# Substitutions in a minibinder against the MGS-like domain of carbamoyl phosphate synthase

The target was the MGS-like domain of the carbamoyl phosphate synthase large chain from Limosilactobacillus reuteri subsp. reuteri.

Target sequence: IQVPNDGKILFTIENGDEKEVLPLAKRFAQIGYQVFTTPQTASHFKDNGIHIHQEISNIDELNCLLKAGQIDLVINTMRHDYEQDSLGFQIRQSTIAQNVPLMTSLDTVNALLRVKEDQSLEAITIK

Starting binder sequence: SEERIAEIFREIFELLRGANPRILFEAMRLFRRMQREIEEGGMSPEEIYARLRDLLFLLKFMIYEEERRRRRR

Modelled complex:
Amino acid sequence: IQVPNDGKILFTIENGDEKEVLPLAKRFAQIGYQVFTTPQTASHFKDNGIHIHQEISNIDELNCLLKAGQIDLVINTMRHDYEQDSLGFQIRQSTIAQNVPLMTSLDTVNALLRVKEDQSLEAITIK
Amino acid sequence: SEERIAEIFREIFELLRGANPRILFEAMRLFRRMQREIEEGGMSPEEIYARLRDLLFLLKFMIYEEERRRRRR
């Protein structure tokens, strides 16, 4: 019995967080999640061997995906401050408006990931 | 802003009242980290609210998963 690991995660990583997020993204991919990114994040992930299911280049495309239920979790890091009109801010507001789970701290993302990894191991063991 | 922060704190504490020790430990660890960040450079009310939303989601998920694991045993 296959674990239902077809979750779709959008990574929208602000400058300075790329190195810290890579091991988390790899671990999500390893348990079966499909990785979606913005263009800035995509180049960093590709350079480190992470397969990207889809690169989202504009907010209209993102809104369509969110409304269609095609994104299950958004990881949108906050550095300290950013302008209200930034792409990152728009993504955060759209995600909240569509009631899609949003995480902004890599520490809490790591905690969630550990739980998901335990789910994946349990499913394999139960076979 | 301050009202929504107080409301989400209340919701978090309600969840923690029934949580097992492992979930409580994770919540305290994340609270202590947030407190340190406030002391080191401050966090805006928006950043504080976002971190509390992260925590609330995580706690709900952990409680749900713990219940699932108990039923499967």

All structures and effects on binding were derived by comparing computed models, and none was measured.

## L30I

L30, in the binder's second helix, rested against target D107. L30I appeared to leave predicted affinity about where it was, and the starting binder remained the parent sequence. Isoleucine met target T108 instead. Binder A50 reached target M78 and binder R51 hydrogen-bonded to target S105, while binder R29 lost its salt bridge to target D107. These gains and losses may have offset one another.

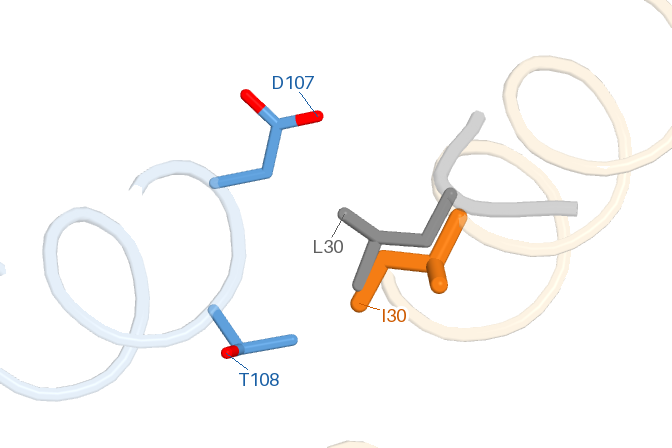
L30I is shown with target D107 and T108, with the old side chain in gray, the new one in orange and target residues in blue. Only one of the repeated predictions is pictured each time, with dashes for its possible hydrogen bonds; the discussion ignores those that don't recur across predictions.

## E65V

E65, in the binder's third helix, lay against target Q119 and hydrogen-bonded to it. The modelled result for E65V was a gain in binding, and this design became the parent sequence. Valine gave up the hydrogen bond and packed against target V115. A nonpolar side chain probably suited that hydrophobic neighbor better than a carboxylate, which is costly to remove from water.

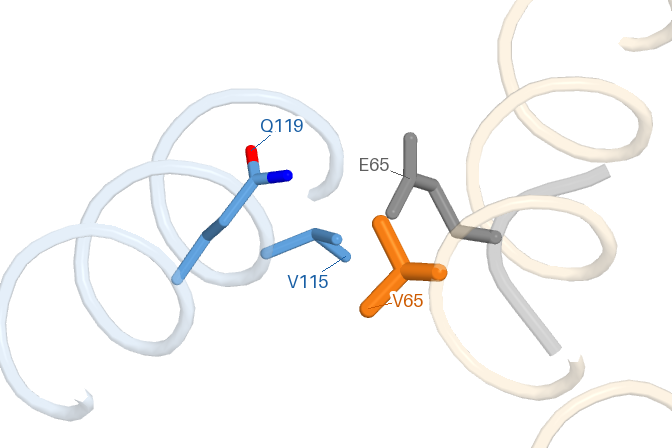
E65V is shown with target V115 and Q119.

## R53Q/V65E

In the third helix, binder R53 grazed target I96, and binder V65 contacted target V115. With R53Q/V65E, the binder was predicted to bind more weakly than the parent sequence, and both substitutions were dropped. Q53 made no stable contact, E65 recovered its hydrogen bond to target Q119, and binder F57 lost contact with target L112. The decline agreed with the earlier preference for valine at position 65, although R53Q may have contributed.

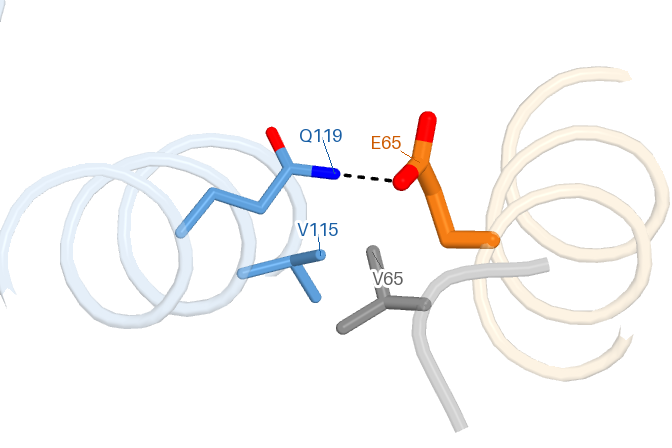
V65E is shown with target V115 and Q119.

## E37K/R51N

Binder E37, in the second helix, had no stable target contact, while binder R51, in the third, lay against target S105. Following E37K/R51N, the binder was expected to bind more strongly, and both substitutions were carried forward. K37 formed a salt bridge with target D107 as binder R29 lost its own, and N51 hydrogen-bonded to target S105. Reversing the charge near an aspartate and offering a short amide to a serine were both plausible benefits, but neither was tested alone.

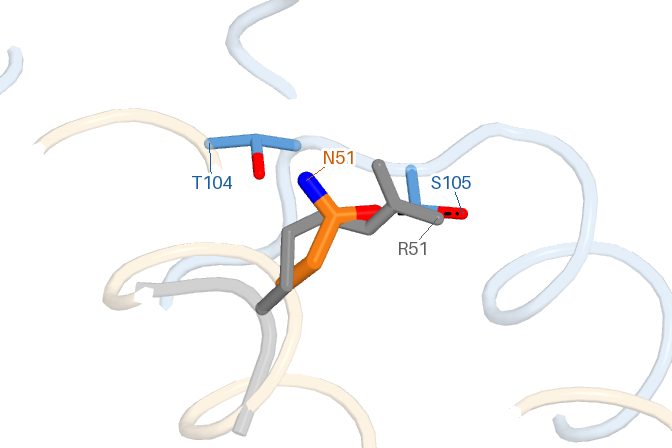
R51N is shown with target T104 and S105.

## F61V

Binder F61, in the third helix, spread across target L112, V115, K116 and Q119. The prediction for F61V was a gain in affinity, making this design the parent sequence. Valine kept only the contact with target L112, and binder F57 lost its contact with that leucine. The reduced packing did not explain the gain, though a compact hydrophobic side chain may have let the helix seat more comfortably than a bulky ring did.

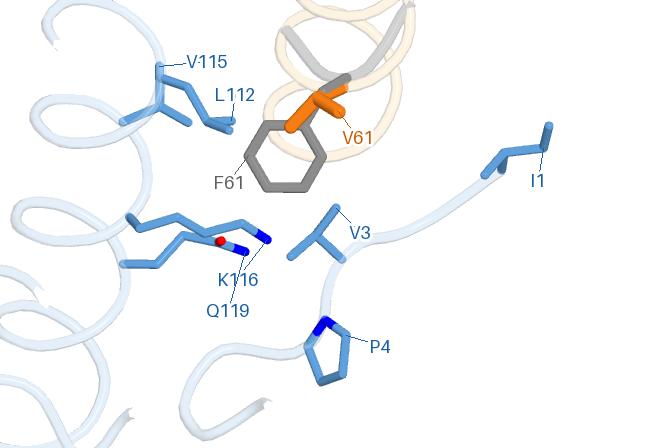
F61V is shown with target I1, V3, P4, L112, V115, K116 and Q119.

## Y64R

Binder Y64, in the third helix, packed against target Q2. Y64R seemed to leave modelled affinity essentially unchanged and was not retained. Arginine only brushed target I1 and Q2, suggesting that the ring's contact with this end of the target chain contributed little.

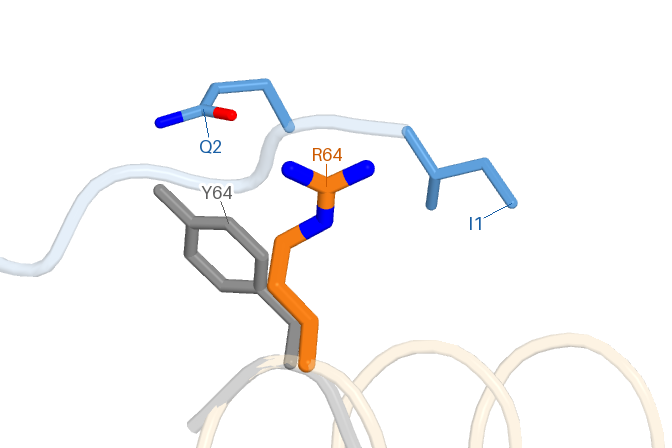
Y64R is shown with target I1 and Q2.

## E26V/D54G

Binder E26, in the second helix, formed a salt bridge with target R114. Binder D54, in the third, contacted target M103 and T108 and hydrogen-bonded to target T104 and to the backbone of target T104 and S105. For E26V/D54G, computed binding was on a par with the parent sequence, which was kept.

The binder shifted on the target. V26 met target I124, G54 made a backbone-to-backbone hydrogen bond with target L102, and binder K37 lost its salt bridge to target D107. Glycine may have allowed a close backbone approach that helped compensate for the lost polar contacts, so the result did not show that those contacts were unimportant in the original arrangement.

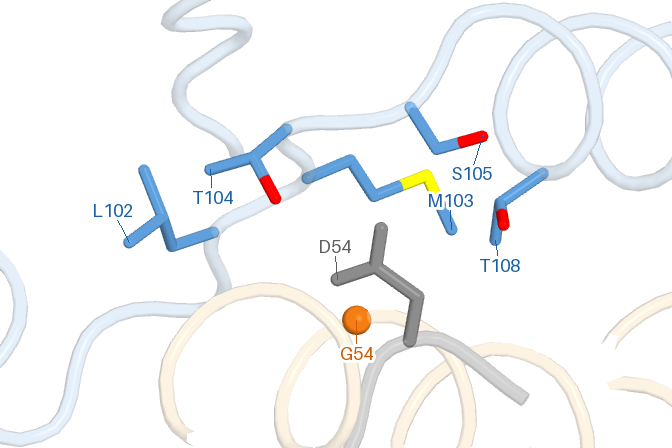
D54G is shown with target L102, M103, T104, S105 and T108.

## L55N

Binder L55, in the third helix, made only glancing contact with target T108. The L55N design was predicted to bind far more weakly than the parent sequence and was discarded. Asparagine still grazed target T108, but binder L30 lost its contacts with target D107 and T108, and the salt bridge from binder K37 to target D107 disappeared. Because those losses lay in the second helix, leucine may have helped hold the binder's helices in position, a role poorly suited to a polar residue that also favors helices less.

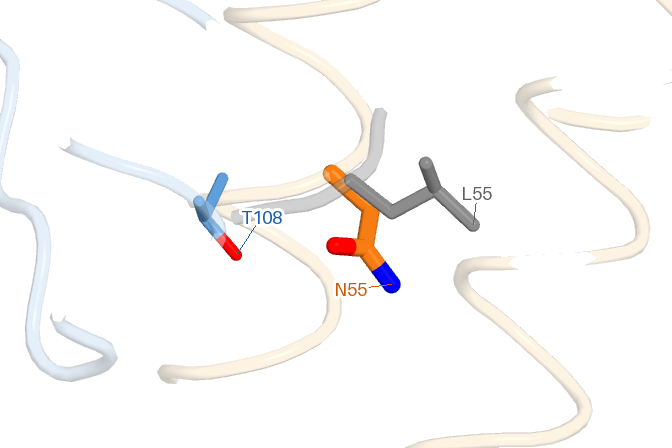
L55N is shown with target T108.

## V61N

Binder V61 sat against target L112. Following V61N, modelled binding was weaker, so valine stayed. Asparagine kept the contact with target L112 and added a hydrogen bond to the backbone of target V3, while binder L30 lost contact with target T108. The new bond probably did not repay the cost of placing an amide against leucine. Together with F61V, this suggested that the position preferred a side chain that was both small and nonpolar.

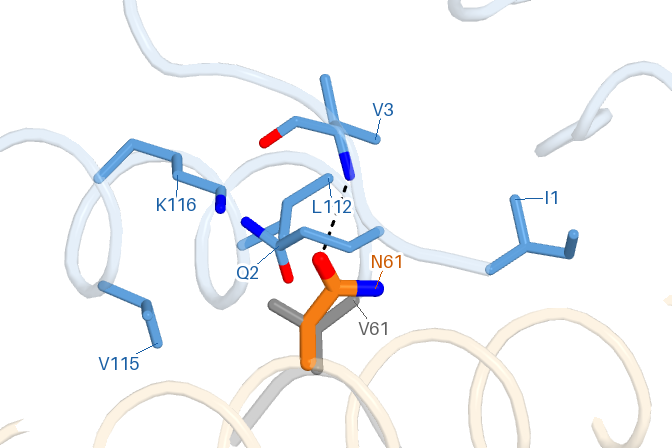
V61N is shown with target I1, Q2, V3, L112, V115 and K116.

## A50I

Binder A50, early in the third helix, lightly touched target T104. The prediction for A50I was a large loss of affinity, and the parent sequence was kept. Isoleucine packed against target R92, I96 and T104, while binder K37 lost its salt bridge to target D107. The contacts alone did not account for so large a loss, since that bridge had also disappeared with E26V/D54G. Branching next to the backbone may have made isoleucine an awkward fit here.

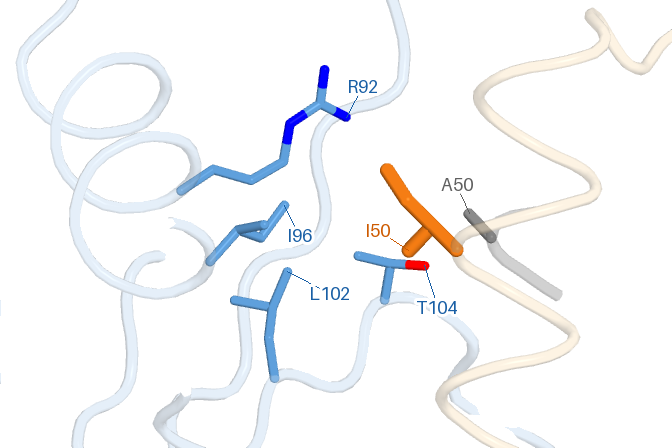
A50I is shown with target R92, I96, L102 and T104.

## A50Y/R73Q

Binder A50 again had only its light contact with target T104, and binder R73, at the C-terminus, had no stable target contact. A50Y/R73Q appeared to raise predicted affinity, and this design became the parent sequence. Y50 packed against target M78, R92, I96, L102 and T104, binder F57 gained contact with target P4, and Q73 stayed clear of the target.

Tyrosine was the likelier contributor, although it was not tested alone. Given the result with isoleucine, shape seemed to matter more than added bulk: a flat ring on an unbranched beta carbon could extend toward target M78 and L102 without crowding the helix backbone.

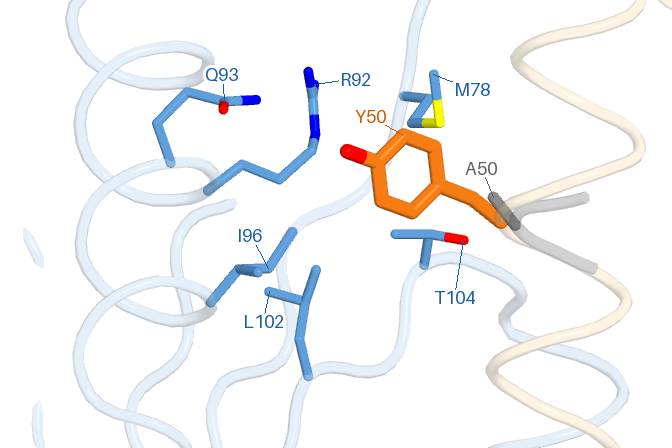
A50Y is shown with target M78, R92, Q93, I96, L102 and T104.

## G18Y/M34L

Neither binder G18, in the first helix, nor binder M34, in the second, contacted the target consistently. The G18Y/M34L design showed computed parity with the parent sequence and was not carried forward. Both new side chains remained off the interface, which probably limited their effect. Contacts from binder F57 to target P4 and from binder Y64 to target V3 were lost at little apparent cost.

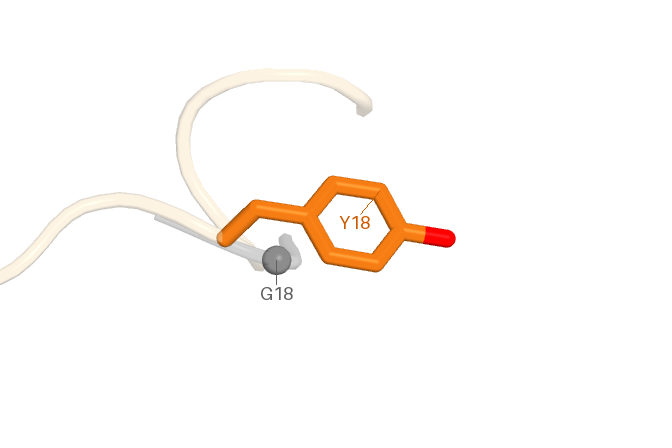
G18Y is shown, with no target residue near enough to be drawn.

## E47Y

Binder E47, near the start of the third helix, skimmed target M78 and H80. The E47Y design was expected to bind about as strongly as the parent sequence, so glutamate remained. Tyrosine lay along target M78, R79 and H80 and hydrogen-bonded to the backbone of the latter two. Contacts with this probably exposed loop may have done little more than replace interactions with water.

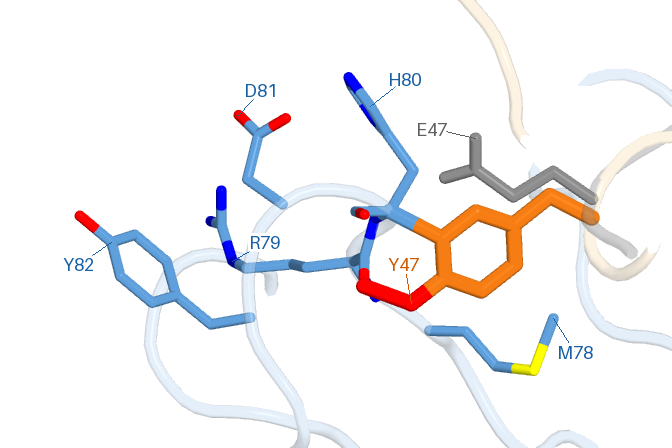
E47Y is shown with target M78, R79, H80, D81 and Y82.

## F13Y

Binder F13, in the first helix, had no lasting target contact. Following F13Y, predicted binding was about as strong as before, and the substitution was not kept. Tyrosine likewise stayed off the interface. Binder F57, K60 and Y64 lost their contacts with target P4, I1 and V3, respectively, again suggesting that the target's N-terminus contributed little.

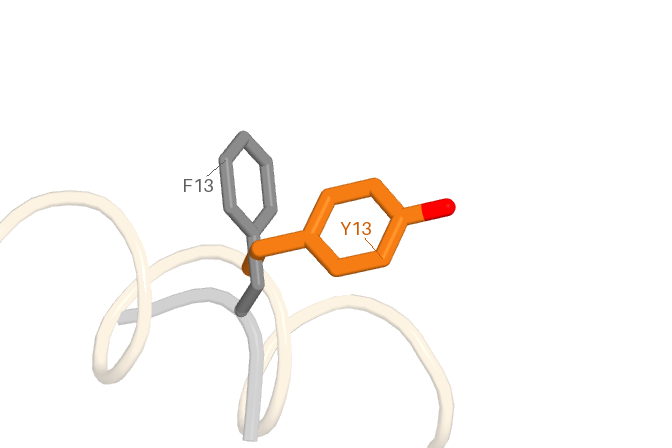
F13Y is shown, with no target residue near enough to be drawn.

## E47K/M62Q

In the third helix, binder E47 skimmed target M78 and H80, and binder M62 grazed target V115. The prediction for E47K/M62Q was no appreciable change in binding, and the parent sequence stood. K47 hydrogen-bonded to the backbone of target M78, while Q62 remained marginal to target V115. Position 47 thus appeared to tolerate acidic, aromatic and basic side chains alike.

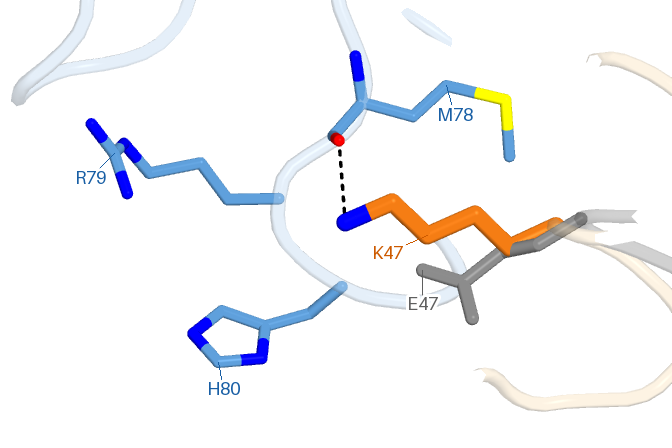
E47K is shown with target M78, R79 and H80.

## D54E/R69Y

Binder D54 contacted target M103 and T108 and made its hydrogen bonds to target T104 and S105. Binder R69, late in the same helix, formed a salt bridge with target E122. D54E/R69Y appeared to lower predicted affinity sharply and was discarded. The complex could not be modelled reliably, so no new contacts could be assigned. The longer glutamate may have overreached a site that accommodated aspartate or glycine, and tyrosine could not supply the salt bridge, but their effects were not separable.

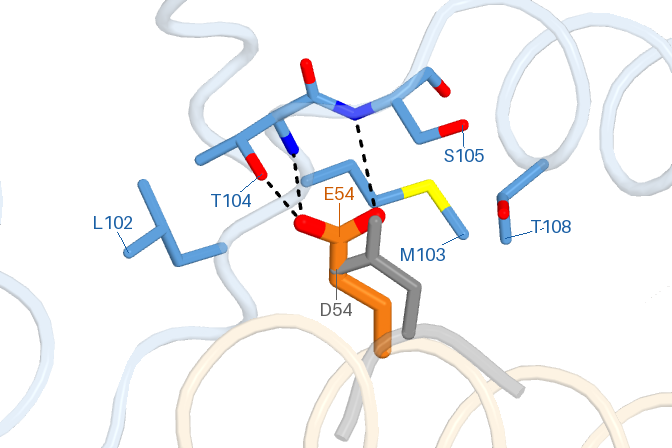
D54E is shown with target L102, M103, T104, S105 and T108.

## Final design and target preferences

The best design was the one obtained with A50Y/R73Q, carrying E37K/A50Y/R51N/F61V/E65V/R73Q relative to the start. It was predicted to bind far more strongly than the starting binder, with a confidently modelled interface.

Final binder sequence: SEERIAEIFREIFELLRGANPRILFEAMRLFRRMQRKIEEGGMSPEEIYYNLRDLLFLLKVMIYVEERRRRRQ

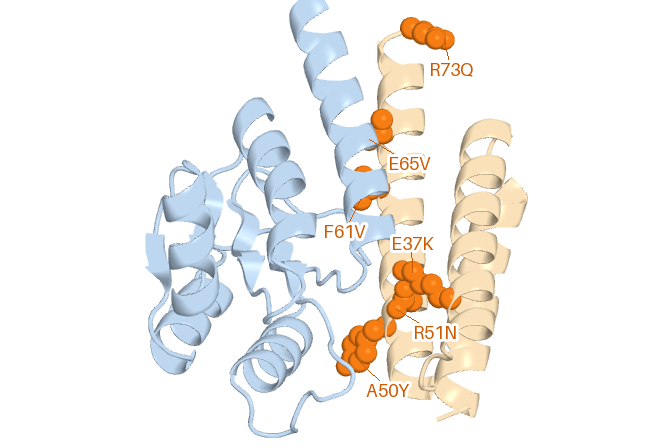
The whole final complex is shown, with the target in pale blue, the binder in pale orange and side chains differing from the start as orange spheres.

The predictions favored an interface carried mainly by the binder's third helix. They supported an aromatic ring at position 50, against target M78, R92, I96, L102 and T104, and compact nonpolar side chains at positions 61 and 65, against target L112 and V115. Binder F57 covered target P101 and M103, and binder L58 covered target T108, A111 and L112, although neither was varied. Binder D54 supplied a short hydrogen-bonding side chain for target T104 and S105, and glycine was tolerated there alongside E26V with a shifted binding mode.

Complementary charges surrounded this core, with binder R33 and K37 paired with target D107, binder E26 with target R114, and binder R69 with target E122. None was shown to be individually essential. The predictions argued against isoleucine at binder position 50, asparagine in place of L55, phenylalanine or asparagine at 61, glutamate at 65, and the D54E/R69Y combination. They gave little reason to pursue further contacts at positions 47 and 64 or substitutions away from the interface in the first helix.